The binder covers a surface of bacterial glucose-6-phosphate isomerase made mostly of β-strands, where a patch of small hydrophobic side chains is bordered by glutamates and a few basic residues.

The target sequence is: MNVININNCFNNLQQDEQSDIQTLPIVEGEPSFILAALKPERKLGAHYHTKGQEIYHVLEGQGVMEIGVLEDGLVKWEESCVLNAGDVFTVPPNMVHRLANTGKASLKLVFLTSPTHLNEDRFFIH

The starting design, a minibinder of 64 residues, is: SMLYENLSPKERPAAIKRLKQSVRQLRQMLADDAKNGDMSEETREWIREVIQTDLKEIAELEAQ

A model of the two together, with the target as the first chain:
Amino acid sequence: MNVININNCFNNLQQDEQSDIQTLPIVEGEPSFILAALKPERKLGAHYHTKGQEIYHVLEGQGVMEIGVLEDGLVKWEESCVLNAGDVFTVPPNMVHRLANTGKASLKLVFLTSPTHLNEDRFFIH
Amino acid sequence: SMLYENLSPKERPAAIKRLKQSVRQLRQMLADDAKNGDMSEETREWIREVIQTDLKEIAELEAQ
Repeated sequence: MNVININNCFNNLQQDEQSDIQTLPIVEGEPSFILAALKPERKLGAHYHTKGQEIYHVLEGQGVMEIGVLEDGLVKWEESCVLNAGDVFTVPPNMVHRLANTGKASLKLVFLTSPTHLNEDRFFIH
Repeated sequence: SMLYENLSPKERPAAIKRLKQSVRQLRQMLADDAKNGDMSEETREWIREVIQTDLKEIAELEAQ
């Protein structure tokens, strides 16, 4: 049995190629358990997935999530949620979402998601 | 609103409640920043835009 304490993993986060988020896969599978952080004022930009839901769990900090739909190539933002430590939520497939760290400290969270959501099933909107 | 086009009559009050809670929390973020003032103007402006989007969605749902 391989036991990983994620509190020891935050120094090993890697910069994402397409956003300000830093990530580290802790357990790879279906679902994958992905550790993540956003520094103050940084964003995980607008994107969506086509298959499966994505579970977010906020470990520490505060942020704002926006959810919307893609309509004729443009995002129509329709709902927001302020996220605090302890919050858990899901993002359904085909819903455009973005996350900003609006707090003064690092926003730390976990993604439970398909591994494809980190690459071939991840579509950023610019 | 495409997000809310398929809400049942039962689901609409819960959606309005969530949106109103979001607006209250976003307004509290701005009020707290006014006291302790280190949020960038870009982030403050973005939060104000998010509030306006939520208020628009609330108005649309209440008109149904």

The binder lays two helices across these strands. Its L26, M29 and W46 cover the patch formed by target V64, V82 and A100, its S22 and D54 hydrogen-bond to target S80, and its N-terminal loop runs along target E78 and E79. Each step makes replacements in the reference, meaning the best binder so far. All structures and effects described here are predictions from a model, with no experiment behind them.

Step 1, N36→I/W46→L, is expected to reduce affinity sharply. In the reference, binder W46 on the second helix rests against target V64, E66 and A100 and hydrogen-bonds to that glutamate, while binder N36 only grazes target K104. The variant cannot be placed reliably on the target. Leucine has neither the broad face nor the hydrogen-bond donor of tryptophan, which makes it the likelier cause, though the replacements are not separated.

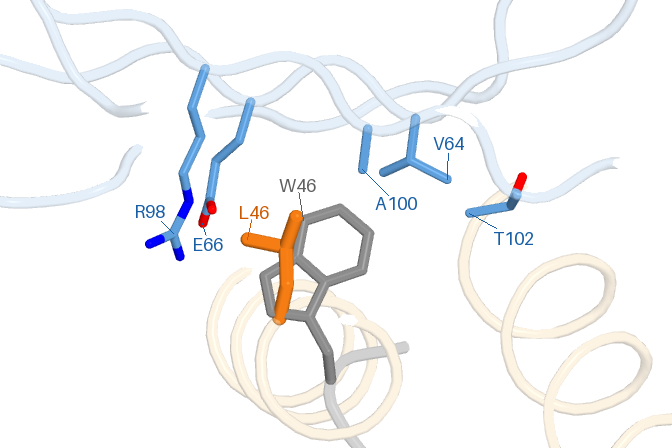
Binder W46→L, with the old side chain in gray, the new one in orange, and target V64, E66, R98, A100 and T102 in blue. Each close-up shows one of several predicted models, with close polar atoms joined by dashes; a bond that most other predictions lack is treated as absent in the text.

With Y4→W/L26→H in step 2, predicted affinity falls steeply. Binder Y4 lies against target E79 and hydrogen-bonds to it, and binder L26 on the first helix covers target V64 and V82. No dependable binding mode emerges for the variant. A polar histidine may be a poor partner for the valines, and tryptophan gives up the tyrosine hydroxyl, so either could be responsible.

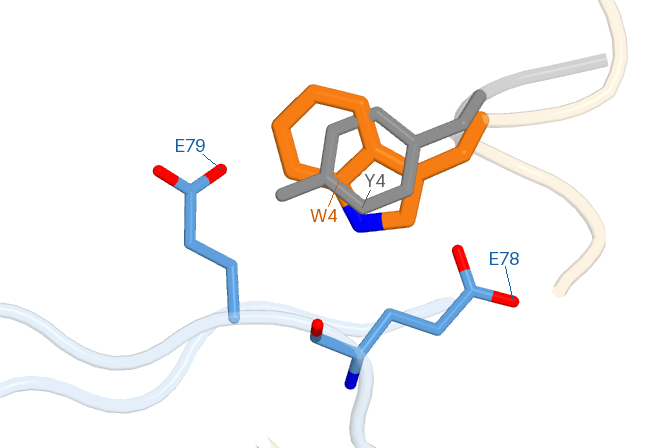
Binder Y4→W near target E78 and E79, with the variant laid onto the reference pose.

Step 3 makes M2→A/W46→L, and a large loss of affinity is predicted. Binder M2 touches target V69 and bonds through its backbone to target E78. Alanine could keep a backbone bond but has little reach, while leucine again removes the ring lying over target V64 and A100. The variant's position is too uncertain to show which contacts survive.

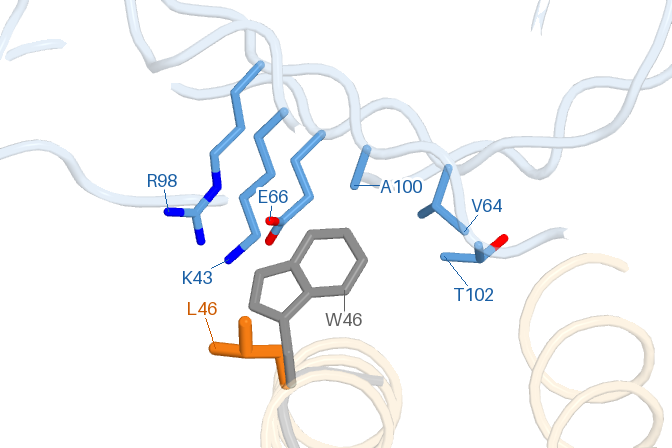
Binder W46→L overlaid on the reference pose, among target K43, V64, E66, R98, A100 and T102.

In step 4, N36→D/T53→L lowers predicted affinity. Binder T53 sits against target W77 and E78, whereas binder N36 is at the fringe near target K104. Aspartate might seem to suit a neighboring lysine, yet the variant has no trustworthy pose. One possibility is that the larger, wholly nonpolar leucine fits poorly beside the target's acidic side chains.

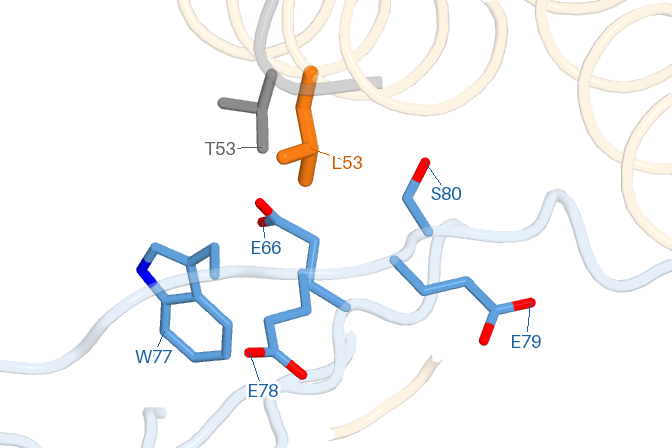
Binder T53→L beside target E66, W77, E78, E79 and S80.

Step 5, L26→F/D38→Y/S40→P, is expected to reduce affinity greatly. Binder L26 fits against the target's valines, and in the loop between the helices, binder D38 skims target K104 while binder S40 hydrogen-bonds to target E41. The model cannot settle on a placement for the variant. Phenylalanine may crowd the valines, and proline, which lacks both a hydroxyl and a backbone NH, may detach or reshape the loop.

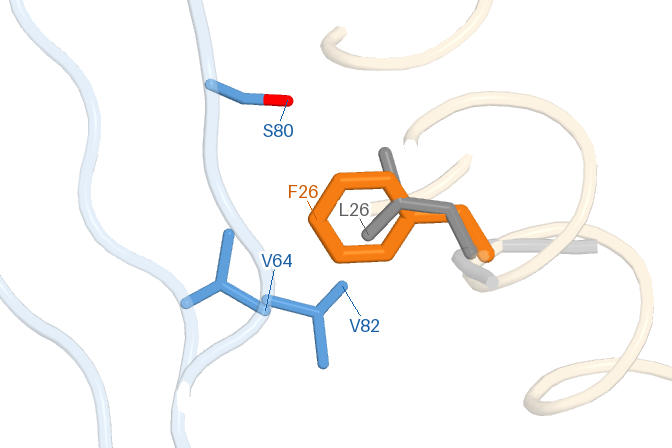
Binder L26→F superimposed on the reference pose, with target V64, S80 and V82.

For M2→L/L3→A/S22→K in step 6, computed affinity drops far below that of the reference. Binder M2 and L3 both make backbone bonds to target E78, and they contact target V69 and M95, respectively. Binder S22 bonds to the backbone and side chain of target S80. A long lysine is unlikely to reproduce that close geometry, and alanine would thin the loop's packing, but without a reliable pose both ideas remain inferences.

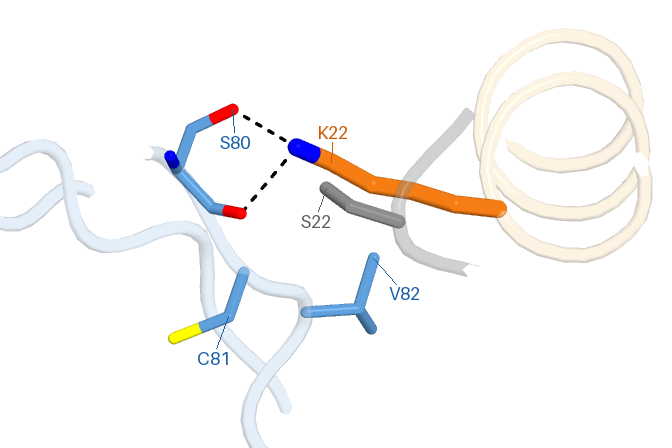
Binder S22→K facing target S80, C81 and V82.

Step 7 introduces R18→N/W46→A, and predicted affinity falls heavily. Binder R18 forms a salt bridge with target E79, which the shorter, neutral asparagine cannot replace. Alanine at binder position 46 removes nearly all of the side chain covering target V64 and A100. The variant has no well-defined docking, plausibly because separate parts of the interface lose support together.

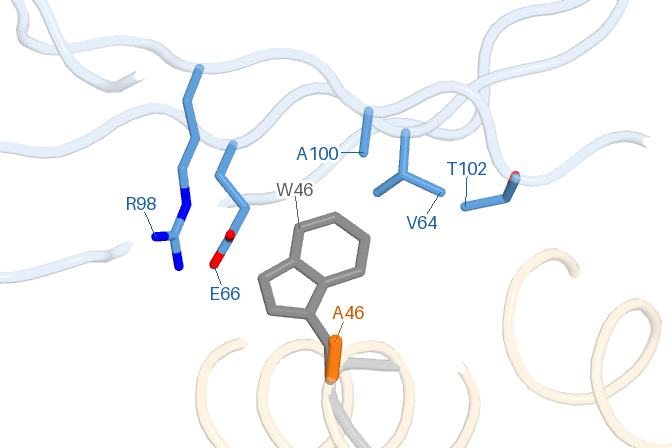
Binder W46→A laid onto the reference pose, with target V64, E66, R98, A100 and T102.

Q25→A/W46→L, in step 8, is expected to reduce affinity by a wide margin. Alanine trims binder Q25, which leans on target V82, and the variant's contacts cannot be read with confidence. Leucine at binder position 46 has now accompanied a large loss alongside three different partners. That points to it as a shared cause, although it is never tried alone.

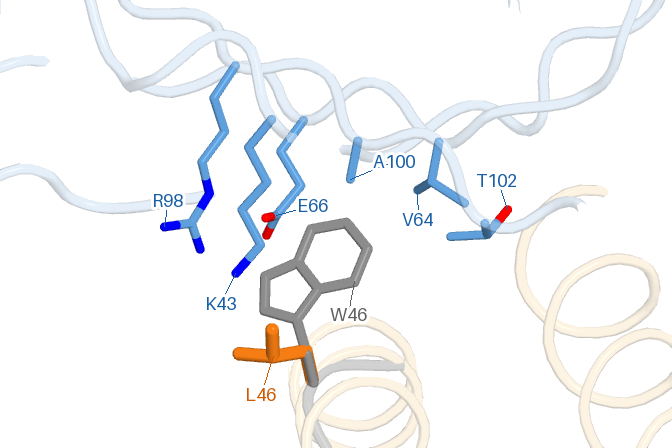
Binder W46→L placed on the reference pose, near target K43, V64, E66, R98, A100 and T102.

Step 9 combines M2→Q/W46→I/V50→R, with a steep fall in predicted affinity. Binder W46 and V50, a helical turn apart, both contact target E66, and binder M2 meets target V69. Arginine could in principle pair with the glutamate, but no convincing complex results. There may be too little room for it, and isoleucine, like leucine, may be a poor stand-in for a flat ring.

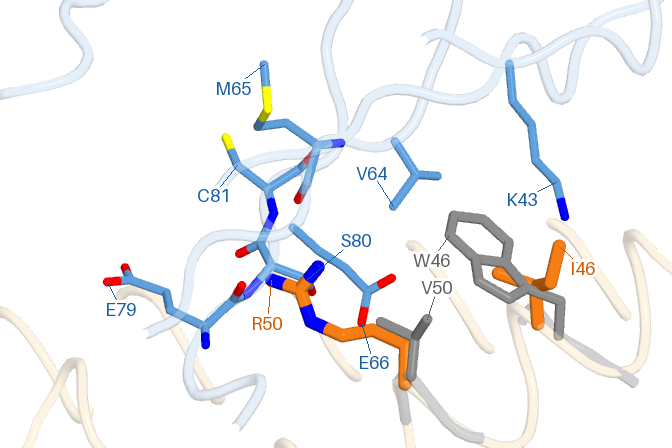
Binder W46→I/V50→R overlaid on the reference pose, with target K43, V64, M65, E66, E79, S80 and C81.

In step 10, S22→M/Q25→W/S40→Y is expected to reduce affinity severely. All three enlarge polar binder side chains: S22 bonds to target S80, Q25 rests on target V82, and S40 bonds to target E41. The variant's placement is unresolved. Methionine cannot supply serine's hydroxyl bonds, and the combined bulk may hold the binder away from the strands.

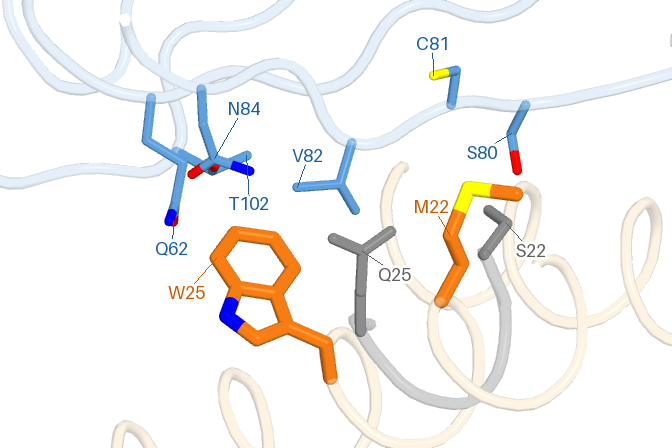
Binder S22→M/Q25→W near target Q62, S80, C81, V82, N84 and T102.

Step 11, M2→A/Q25→E/W46→F, leaves predicted affinity about level, so the starting design remains the reference. Binder F46 keeps the packing on target V64, E66 and A100 and reaches target T102, but loses the hydrogen bond to E66. Binder A2 releases target V69 while retaining its backbone bond, and binder E25 stays on target V82 and adds a hydrogen bond to target N84. Gains may offset losses, but the contrast with the aliphatic replacements suggests that the ring at binder position 46 matters more than its hydrogen bond.

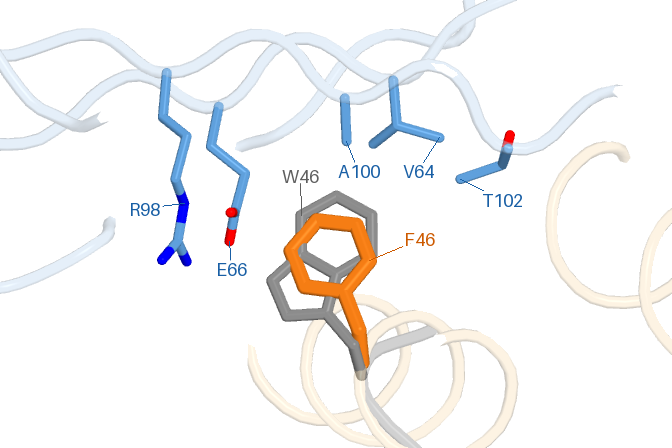
Binder W46→F among target V64, E66, R98, A100 and T102.

With S22→T/W46→F/V50→T in step 12, predicted affinity rises greatly, and this variant becomes the reference. Binder T22 trades the serine's bonds to target S80 for packing against target C81. Binder F46 lies on target V64, R98 and A100, no longer engaging E66, and binder T50 only brushes target V64, E66 and S80, where valine pressed on E66. Elsewhere, binder T53 gains a hydrogen bond to target E66 and the backbone of binder S40 gains one to target E41, while binder L19 eases off target E79. The gain may come from giving target E66 a more polar setting. Since phenylalanine was also present in step 11, it cannot simply take the credit.

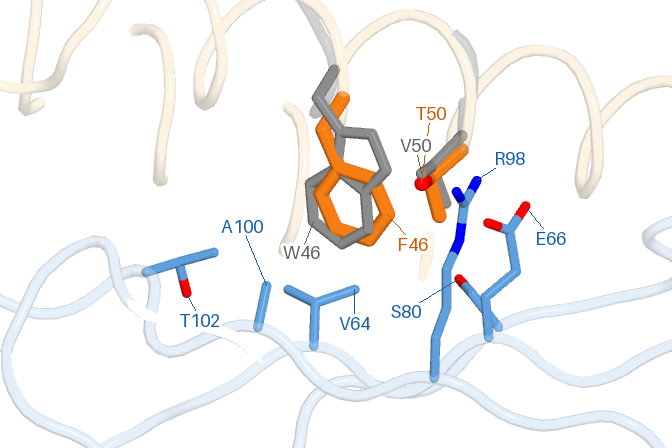
Binder W46→F/V50→T with target V64, E66, S80, R98, A100 and T102.

Step 13 applies Q25→K/T50→R/D54→N and is expected to reduce affinity drastically. In the reference, binder Q25 contacts target V82, binder T50 makes only glancing contacts, and binder D54 bonds to both backbone and side chain of target S80. The variant yields no credible arrangement. As in step 9, arginine may overfill binder position 50, while asparagine would accept hydrogen bonds less strongly than aspartate.

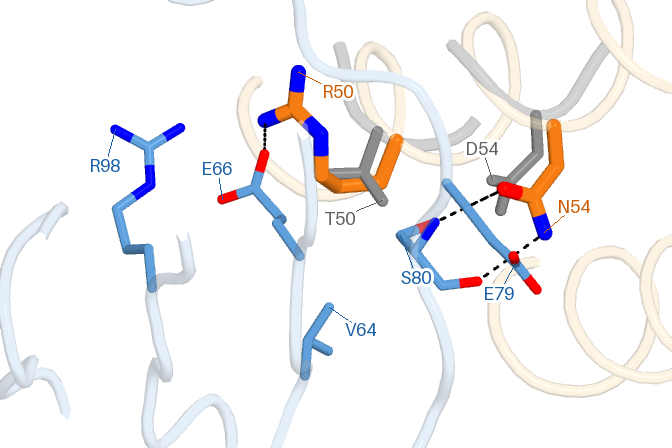
Binder T50→R/D54→N beside target V64, E66, E79, S80 and R98.

In step 14, R18→N/E57→N makes predicted affinity fall. Binder N18 has no lasting contact, whereas arginine paired with target E79 and bonded to the backbone of target S80. Binder N57 does more than the glutamate, bonding to the backbone of target W77 and E78, but binder S1 and M2 lose their bonds to target E78. The new contacts apparently fail to make up for the missing salt bridge and the looser N-terminal loop.

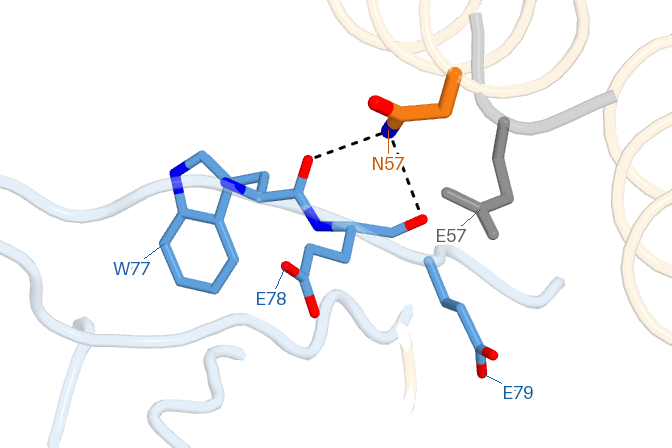
Binder E57→N next to target W77, E78 and E79.

Step 15, G37→A/E57→A, brings no appreciable change in predicted affinity and is not carried forward. Binder A37 loses the glycine's faint contact with target K104, and binder A57 grazes target E78 much as the glutamate did. Among other shifts, binder E49 gains a salt bridge to target R98 and binder M2 leaves target V69. Both replaced positions appear peripheral.

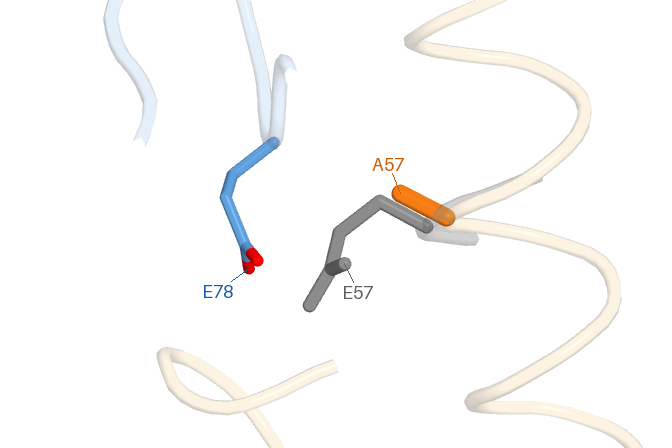
Binder E57→A beside target E78.

L19→I/D54→G, in step 16, is expected to reduce affinity. Binder L19 has only a marginal contact with target E79, and isoleucine makes no steady one. Glycine at binder position 54 gives up the aspartate's hydrogen bonds and packing with target S80. The backbone of binder T50 picks up a bond to that serine, evidently without making good the loss. The missing carboxylate is the likelier cause, perhaps together with a more flexible helix.

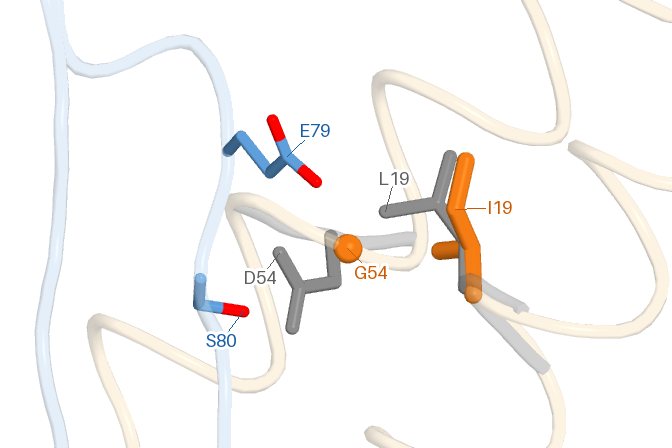
Binder L19→I/D54→G near target E79 and S80.

Step 17 makes L26→W/N36→E, and modelled affinity falls sharply. Binder L26 sits on target V64 and V82, binder N36 hardly reaches target K104, and the variant has no secure pose. Histidine, phenylalanine and tryptophan at binder position 26 have each accompanied a large loss. Although each came with other replacements, the pattern suggests that a ring fits poorly against these valines.

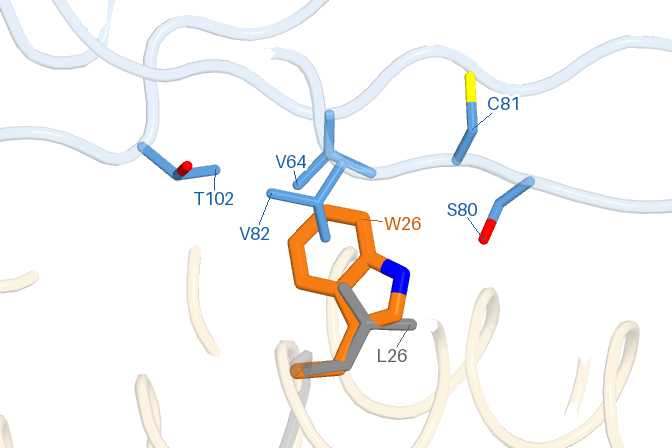
Binder L26→W laid onto the reference pose, with target V64, S80, C81, V82 and T102.

Step 18, Q25→M/T50→G, is expected to enhance affinity, and the variant takes over as the reference. Binder M25 keeps the contact with target V82, offering it a more hydrophobic partner. Binder G50 replaces the threonine's light contacts with a backbone hydrogen bond to target S80, perhaps because the helix can approach more closely. Binder T43 gains a bond to target K43, binder E42 exchanges its salt bridge with that lysine for packing, and binder L19 settles back on target E79. Binder S1 loses its bond to target E78, and binder L3 its contact with target I67. Either replacement, or both, may account for the gain.

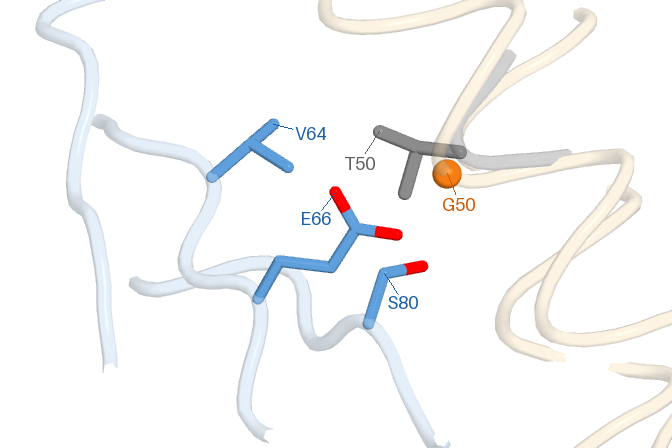
Binder T50→G facing target V64, E66 and S80.

With M2→A/S8→N/K17→R in step 19, predicted affinity is essentially unchanged, and the reference stands. Binder positions 8 and 17 have no persistent target contact before or after. Binder A2 loses the packing on target V69 but keeps the backbone bond to target E78. As in step 11, the methionine side chain seems dispensable.

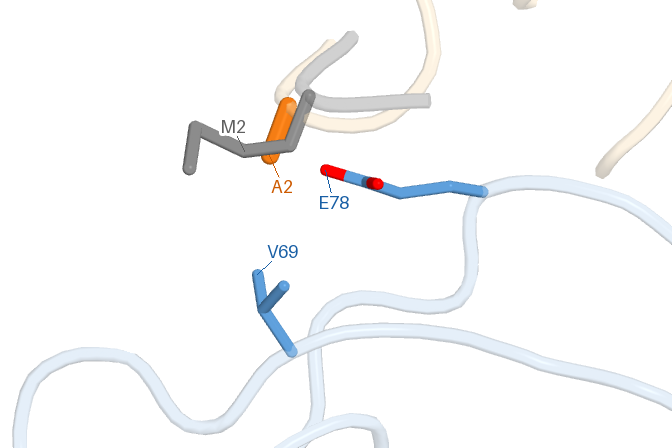
Binder M2→A near target V69 and E78.

The best design overall comes from step 18 and carries S22→T/Q25→M/W46→F/V50→G relative to the start. Its interface is modelled with confidence, and its predicted affinity is far higher than that of the starting design.

Its sequence is: SMLYENLSPKERPAAIKRLKQTVRMLRQMLADDAKNGDMSEETREFIREGIQTDLKEIAELEAQ

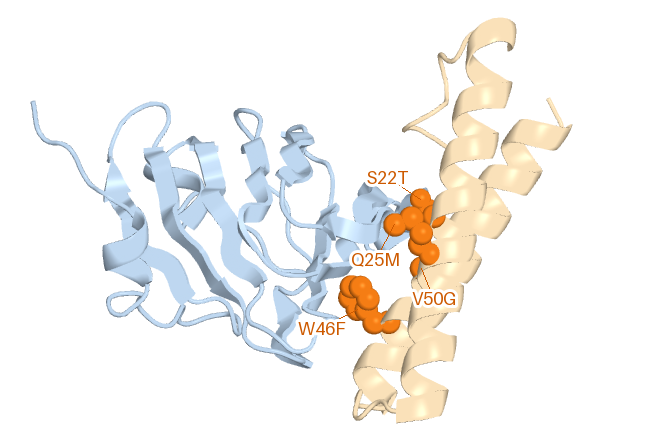
The whole final complex, with the target in pale blue, the binder in pale orange, and side chains that differ from the start as orange spheres.

For this target, the predictions favor a closely fitted hydrophobic center. Binder position 46 calls for an aromatic ring over target V64 and A100, with phenylalanine in the best design, and binder position 26 for leucine against target V64 and V82. Methionines at binder positions 25 and 29 extend that cover, though position 25 also accepts glutamine or glutamate. Binder positions 22 and 50, near target S80, are best kept small: serine or threonine at the first, and threonine or glycine at the second.

Around this center, the favored designs keep binder D54 bonded to target S80, binder R18 paired with target E79, binder T53 bonded to target E66, and binder S40 and T43 beside target E41, with the N-terminal backbone running along target E78. Binder positions 2, 8, 17, 37 and 57 appear more permissive. Because replacements always came in groups, the cautions rest on patterns, but the predictions disfavor aliphatic side chains at binder position 46, rings at 26, long side chains at 22 or 50, and removal of the charged groups at 18 and 54.